# Antibody substitutions against a chemosensory protein

Target, a chemosensory protein from Obtectomera: MIDLNKCNLKVSILILCLYFVSINAQQRFYDRRYDYYDIDTLIQNPRLLKKYLDCFLEKGPCTPIGRVFRQILPDAVATACEKCSPSQRRLARKTFNAIRRNFPQGYVELMSKLDPKNKYYEAFGKAIANA

Starting Fv (each chain numbered sequentially, with H: for heavy, L: for light and no prefix for the target): VH: EVQLVQSGAEVKKPGASVKVSCKASGYTFTKYGIHWVRQAPGQGLEWIGGIYPGFDITYYRRKFQGRVTMTADTSTSTVYMELSSLRSEDTAVYYCARNIRDYSSDEYGFGYWGQGTLVTVSS VL: DVQVTQSPSSLSASVGDRVTITCRSSQSIYYFYGKNKLSWYLHKPGKAPQLLIYDASNRASGVPDRFSGSGSGTDFTLTISSLQPEDFATYYCLQDYLSPWTFGQGTKVEIK

Co-folded model of the target and the binder:
Amino acid sequence: MIDLNKCNLKVSILILCLYFVSINAQQRFYDRRYDYYDIDTLIQNPRLLKKYLDCFLEKGPCTPIGRVFRQILPDAVATACEKCSPSQRRLARKTFNAIRRNFPQGYVELMSKLDPKNKYYEAFGKAIANA
Amino acid sequence: EVQLVQSGAEVKKPGASVKVSCKASGYTFTKYGIHWVRQAPGQGLEWIGGIYPGFDITYYRRKFQGRVTMTADTSTSTVYMELSSLRSEDTAVYYCARNIRDYSSDEYGFGYWGQGTLVTVSS
Amino acid sequence: DVQVTQSPSSLSASVGDRVTITCRSSQSIYYFYGKNKLSWYLHKPGKAPQLLIYDASNRASGVPDRFSGSGSGTDFTLTISSLQPEDFATYYCLQDYLSPWTFGQGTKVEIK
């Protein structure tokens, strides 16, 4: 029942265009299905945290959530988390800080994979530092 | 040939600071971490921390945080460890050490060591 | 923190003896699809430590084959199959699984 030739070309089309712009603005974030993941439980469990680290390093299997985050990580690092939601910035900060704190060599290995020329990590770090 | 050459022995008073150097050669300096390990008289080995010059990343054992600073000069391939507010229990031989593999590997062991630097803290 | 405890603290042995030193961690340092993050060192007074074994069982370059490492999880062993005169030293294990990295307290191997 959407025949534009039967409707006055008017506010209705303008409203639909505004909805499309609004919807497209929301598409600027990475997949938000896991924005409310219980990160605090993860970072308090070093063995579980190591499983996610190994997933990100492509040295171990991924959970469904871990696979989604691994797919996002290269772009997030390279763009200083430009497409991160506020929750995703917080998840990144807490996860990376916990990996750095608990697994020094694993953290450096991860950064060498994600930022081999050391071009991005400072801007990425600033982008997530206060999240 | 990988070599780590440290600065000479130091005698310091309590409350002073000491800065020990570790000059690396024979490998790509920015691809490896340098760690610091000490041994006080009659004691075992103790890990102090490490620095990864390629990423400007440092790690300090909690008991040394606030008193230790590690820096690197990539132009001279030299790492420095500065320990401040020295106490008599900081009297030790200080070693720098490098892992057998670069930081992209998960194989670890300190395969290369400096000759050691004796730091004596006495009144 | 992960604690590693060596046993014995010291031992006396003769040239040619088989020597066994154990290292026990306070928690597992084996990880799925990973390695046991434990290394063994030899240390003589006035000299830098020498890496013998890394990742629990891998002999470092130039280390004689009389040295072997074994174990998994929490229990690790360094074995010297036939003790030589140059092997009288203090031996340390190191865990590099979880920060802070921690050495065992050492095992002194003395001539009998």

All structures and binding outcomes here are computed predictions, not measurements.

## Mutant 1

Q: How does binding shift, if at all, with L:Y31W and L:Y33W?

A: Predicted binding drops sharply, so the starting design remains the incumbent. L:Y31 rests against target K50, while L:Y33 grazes K59 and G60. With two tryptophans, the antibody cannot be placed reliably, perhaps because the larger rings crowd this CDR-L1 patch.

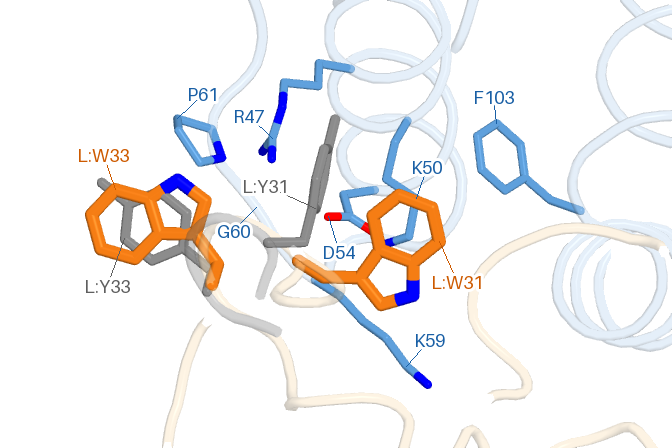
L:Y31W and L:Y33W near target K50, K59 and G60, with old side chains gray, new ones orange and target residues blue. Throughout, dashed lines are the polar contacts of just the one model drawn; the text follows the consensus of the predictions, so the two can differ.

## Mutant 2

Q: How does H:S104H with L:L98W compare with the incumbent in affinity?

A: It is predicted to fall far short. H:S104 in CDR-H3 skims target K59, E109 and S112, and L:L98 in CDR-L3 lies against N102 and F103. Both replacements add bulk, which may explain why no dependable complex emerges.

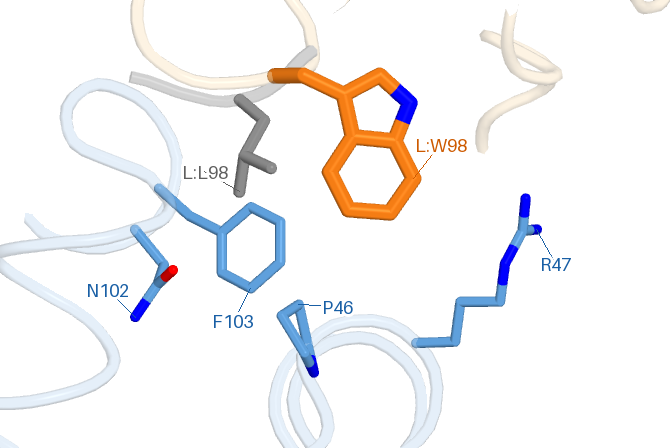
L:L98W beside target N102 and F103.

## Mutant 3

Q: Do L:D96Y and L:W101H weaken the interaction?

A: Yes, the modelled interaction weakens greatly. In CDR-L3, L:D96 has no lasting target contact and L:W101 only brushes P104 and Q105. The mutant's placement is uncertain, and such sparse contacts do not explain the loss.

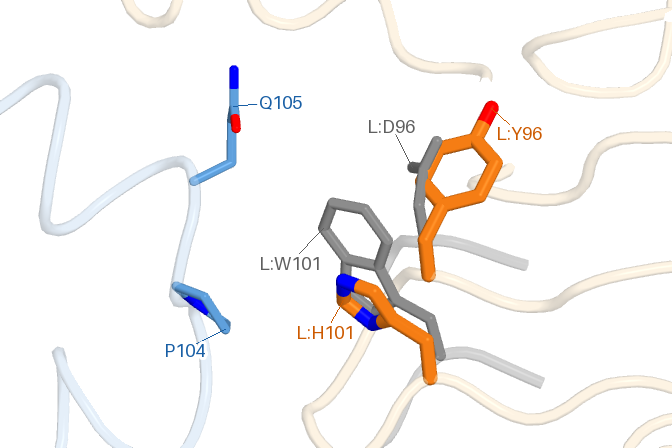
L:D96Y and L:W101H with target P104 and Q105.

## Mutant 4

Q: Which way, if any, does binding move with L:Y33R and L:P100L?

A: It moves steeply downward in the prediction, leaving no trustworthy pose. L:Y33 sits at the edge of target K59 and G60, where arginine could meet charge repulsion. L:P100 makes no steady target contact, but its rigid ring may shape CDR-L3.

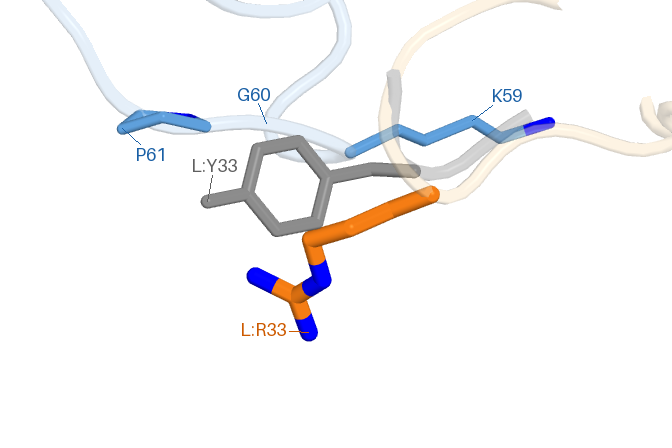
L:Y33R overlaid on the incumbent's pose, near target K59, G60 and P61.

## Mutant 5

Q: How does H:G54D measure up to the incumbent?

A: Its expected affinity is far lower. The backbone of H:G54 in CDR-H2 hydrogen-bonds to target N118, whereas the mutant has no clear binding geometry. The loop may need glycine's flexibility, or lack room for a charged side chain.

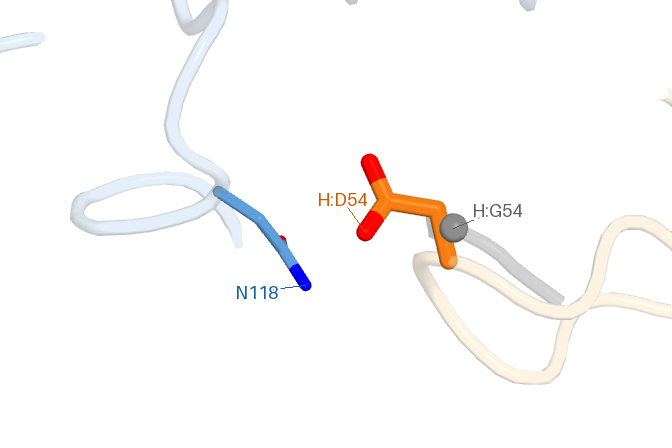
H:G54D overlaid on the incumbent's pose, beside target N118.

## Mutant 6

Q: Is the interaction weaker with H:Y52L and L:Y97H?

A: Yes, it is predicted to weaken. H:Y52 in CDR-H2 hydrogen-bonds to target Q105 and contacts V108, while L:Y97 leans on F103. The mutant's contacts cannot be assigned reliably. Leucine has no hydroxyl and histidine offers less hydrophobic surface, so either could be responsible.

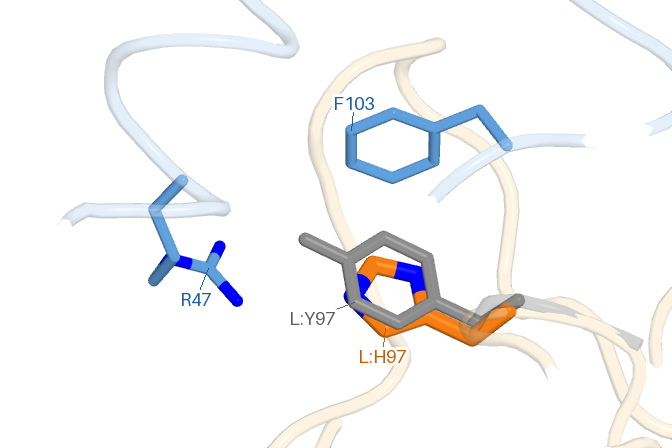
L:Y97H overlaid on the incumbent's pose, near target R47 and F103.

## Mutant 7

Q: What happens to binding with H:D106Q and L:W101M?

A: Computed binding falls a long way, and no convincing pose remains. H:D106 forms a salt bridge with target K59, which neutral glutamine cannot reproduce. L:W101 lightly touches P104 and Q105, and its share of the loss cannot be separated.

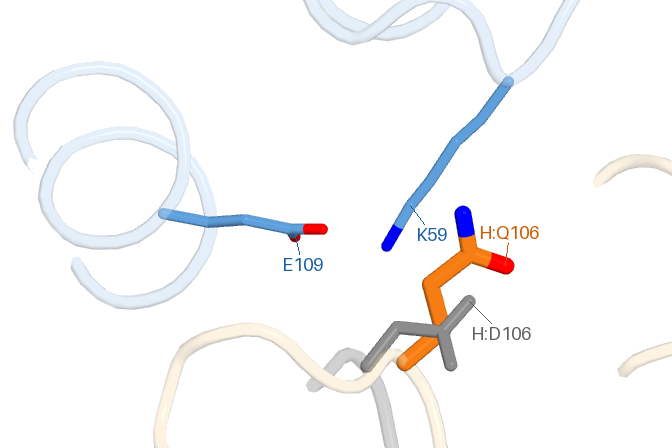
H:D106Q with target K59 and E109.

## Mutant 8

Q: How does L:S28E compare with the incumbent in affinity?

A: It is predicted to outperform the starting design and becomes the incumbent. L:S28 in CDR-L1 makes a backbone hydrogen bond to target R47, whereas glutamate forms a salt bridge, suggesting that complementary charge helps. Contacts also appear between L:Y30 and R47, L:Y97 and K50, and L:L98 and P46, although H:Y59 loses its hydrogen bond to the R100 backbone.

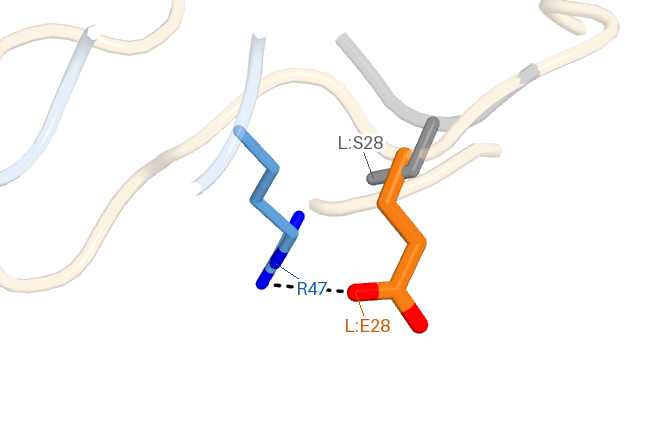
L:S28E beside target R47.

## Mutant 9

Q: Do H:Y52F and H:I57Y weaken the interaction?

A: Yes, the predicted weakening is large. Lacking the hydroxyl, H:F52 still contacts target V108 but loses the Q105 hydrogen bond. H:I57 lies against Y107 and Y121, whereas H:Y57 spreads over R100, P104, Y107 and V108 and hydrogen-bonds to the R100 backbone. The antibody shifts, and L:Y30 loses its packing against R47. The extra contacts apparently fail to offset these disruptions.

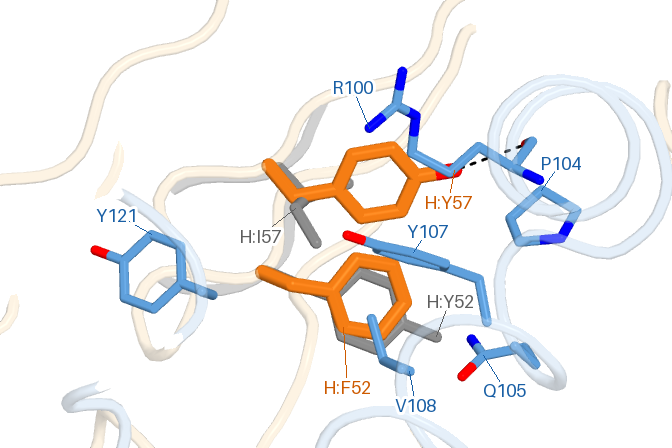
H:Y52F and H:I57Y among target R100, Q105, Y107, V108 and Y121.

## Mutant 10

Q: How does binding shift, if at all, with H:Y59F and L:W101I?

A: Modelled binding shifts upward, and both substitutions are kept. In CDR-H2, H:Y59 contacts target P104, while phenylalanine also reaches R100 and V108. L:W101 covers P104 and Q105, and isoleucine retains only Q105.

Elsewhere, H:N99 gains a hydrogen bond to Q105, H:Y108 gains one to E109, and H:I57 meets V108, though L:L98 leaves P46. Smaller, nonpolar side chains may let this target helix settle better, but neither substitution can be credited alone.

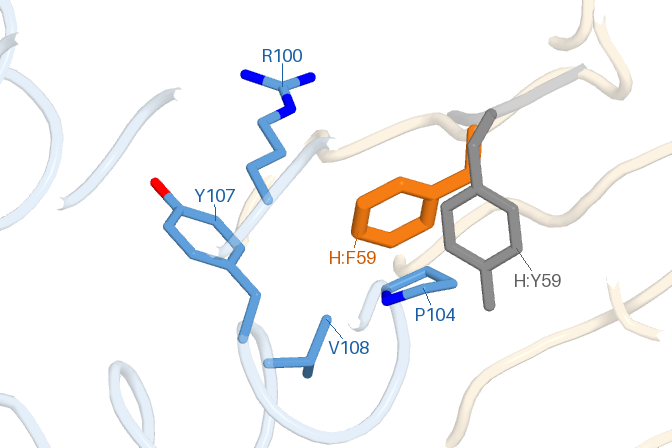
H:Y59F near target R100, P104, Y107 and V108.

## Mutant 11

Q: Where does L:Y31N with L:F32Y stand against the incumbent?

A: It leads in predicted affinity and takes over as incumbent. L:Y31 presses on target K50 and K59, whereas asparagine only grazes K50 and D54. L:F32 contacts K59, G60 and P61, and tyrosine keeps the last two.

L:E28 gains a backbone hydrogen bond to R47, L:Y33 bonds to the K59 backbone, and H:D106 no longer sits close to the like-charged E109. The benefit may therefore come indirectly, through better polar contacts and less repulsion.

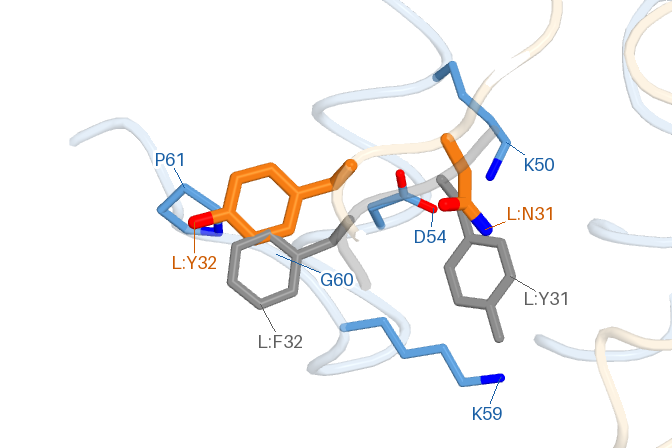
L:Y31N and L:F32Y with target K50, D54, K59, G60 and P61.

## Mutant 12

Q: Does L:E28S weaken the interaction?

A: Yes, computed binding is much weaker, with no well-defined pose. In the incumbent, L:E28 makes a backbone hydrogen bond to target R47. Serine made that bond in the starting design, so this contact does not explain the loss. Glutamate's attraction to R47 plausibly matters, in agreement with mutant 8.

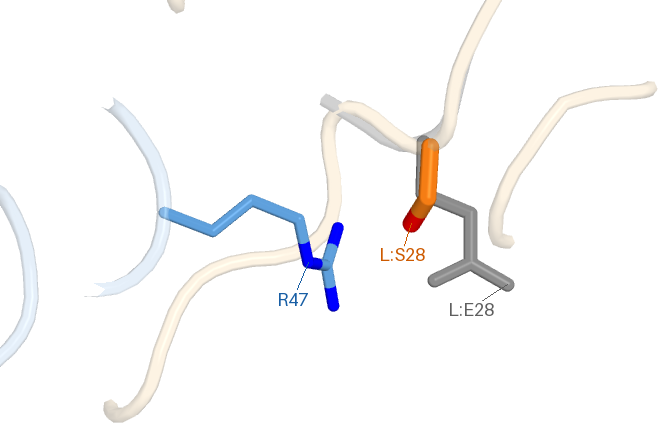
L:E28S beside target R47.

## Mutant 13

Q: Which way, if any, does binding move with H:S105I and L:Y97F?

A: It is expected to drop sharply. H:S105 brushes target E109, and isoleucine adds only a glancing contact with K59. L:F97 keeps the tyrosine's contacts with K50 and F103 and adds R47. H:Y52 gains packing against Q105, but H:Y108 loses its hydrogen bond to the G106 backbone. That may contribute, though the contacts do not clearly account for so large a drop.

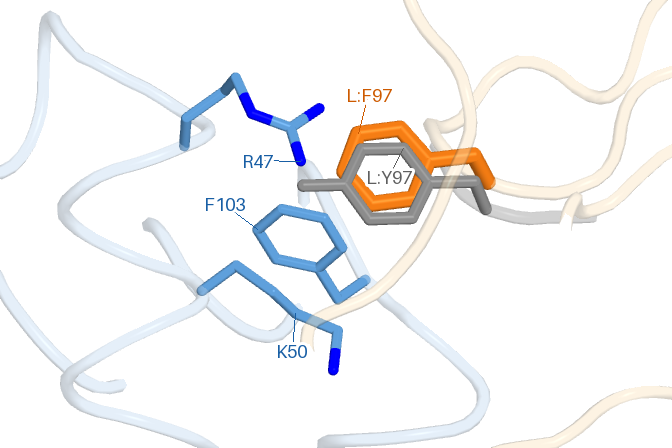
L:Y97F near target R47, K50 and F103.

## Mutant 14

Q: How does H:Y52N with H:Y108N compare with the incumbent?

A: It falls far short in predicted affinity and cannot be positioned with confidence. H:Y52 hydrogen-bonds to target Q105 and contacts V108. H:Y108 in CDR-H3 lies against Q105 and hydrogen-bonds to E109 and the G106 backbone. Asparagine is polar too, but probably lacks the necessary reach and packing surface.

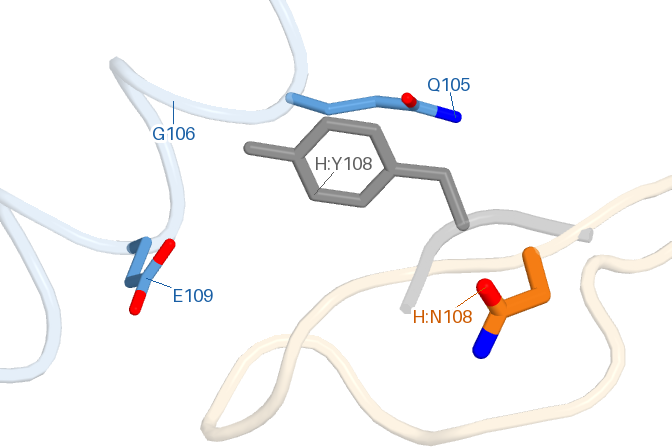
H:Y108N with target Q105, G106 and E109.

## Mutant 15

Q: Does H:Y52L alone weaken the interaction?

A: Yes, modelled binding weakens greatly, so the incumbent stands. Leucine removes the ring that meets target V108 and the hydroxyl that bonds to Q105, and no reliable complex results. This isolates the position and suggests that hydrophobicity alone is insufficient here.

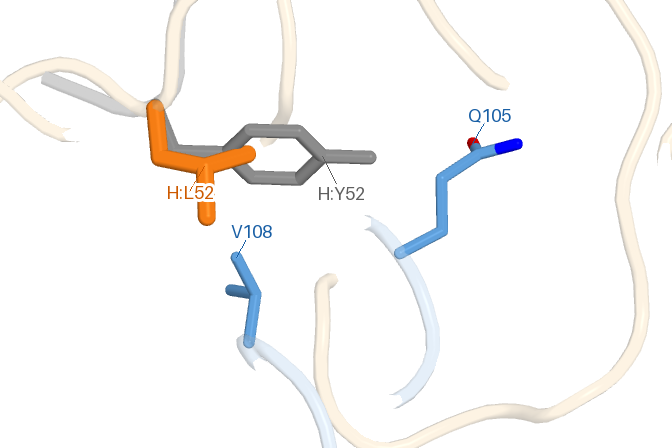
H:Y52L overlaid on the incumbent's pose, near target Q105 and V108.

## What this target wants

The best design is mutant 11, which carries H:Y59F, L:S28E, L:Y31N, L:F32Y and L:W101I. It is predicted to bind far better than the start, with a confidently modelled interface.

Its sequence: VH: EVQLVQSGAEVKKPGASVKVSCKASGYTFTKYGIHWVRQAPGQGLEWIGGIYPGFDITFYRRKFQGRVTMTADTSTSTVYMELSSLRSEDTAVYYCARNIRDYSSDEYGFGYWGQGTLVTVSS VL: DVQVTQSPSSLSASVGDRVTITCRSSQEIYNYYGKNKLSWYLHKPGKAPQLLIYDASNRASGVPDRFSGSGSGTDFTLTISSLQPEDFATYYCLQDYLSPITFGQGTKVEIK

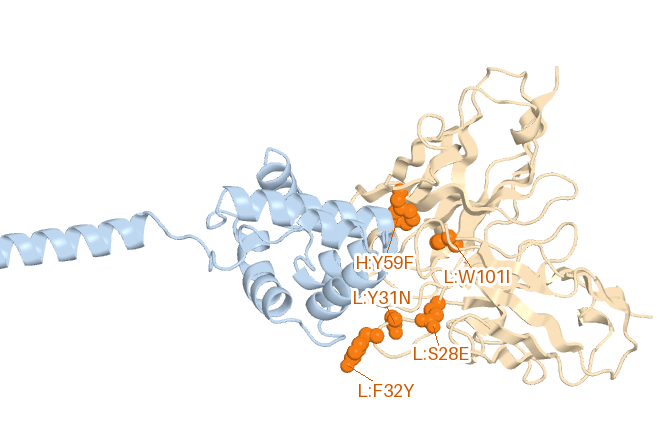
The final complex, with the target pale blue, the binder pale orange and side chains that differ from the start as orange spheres.

The predictions favor hydrogen-bonding partners around target Q105, supplied by H:H35, H:Y52 and H:N99, with H:Y108 reaching G106 and E109. Aromatic and aliphatic side chains at H:F55, H:I57, H:F59 and H:Y103 cover the helix from P104 to S112, while L:Y97, L:L98 and L:S99 engage N102 and F103. In CDR-L1, they favor acidic L:E28 near R47, and tyrosines L:Y32 and L:Y33 along K59 to P61.

They disfavor aspartate at H:G54, leucine at H:Y52 and a return to serine at L:E28. Other H:Y52 replacements, a shorter side chain at H:Y108, and added bulk at H:I57, L:Y31, L:Y33 or L:L98 also look risky, although that evidence comes only from paired substitutions.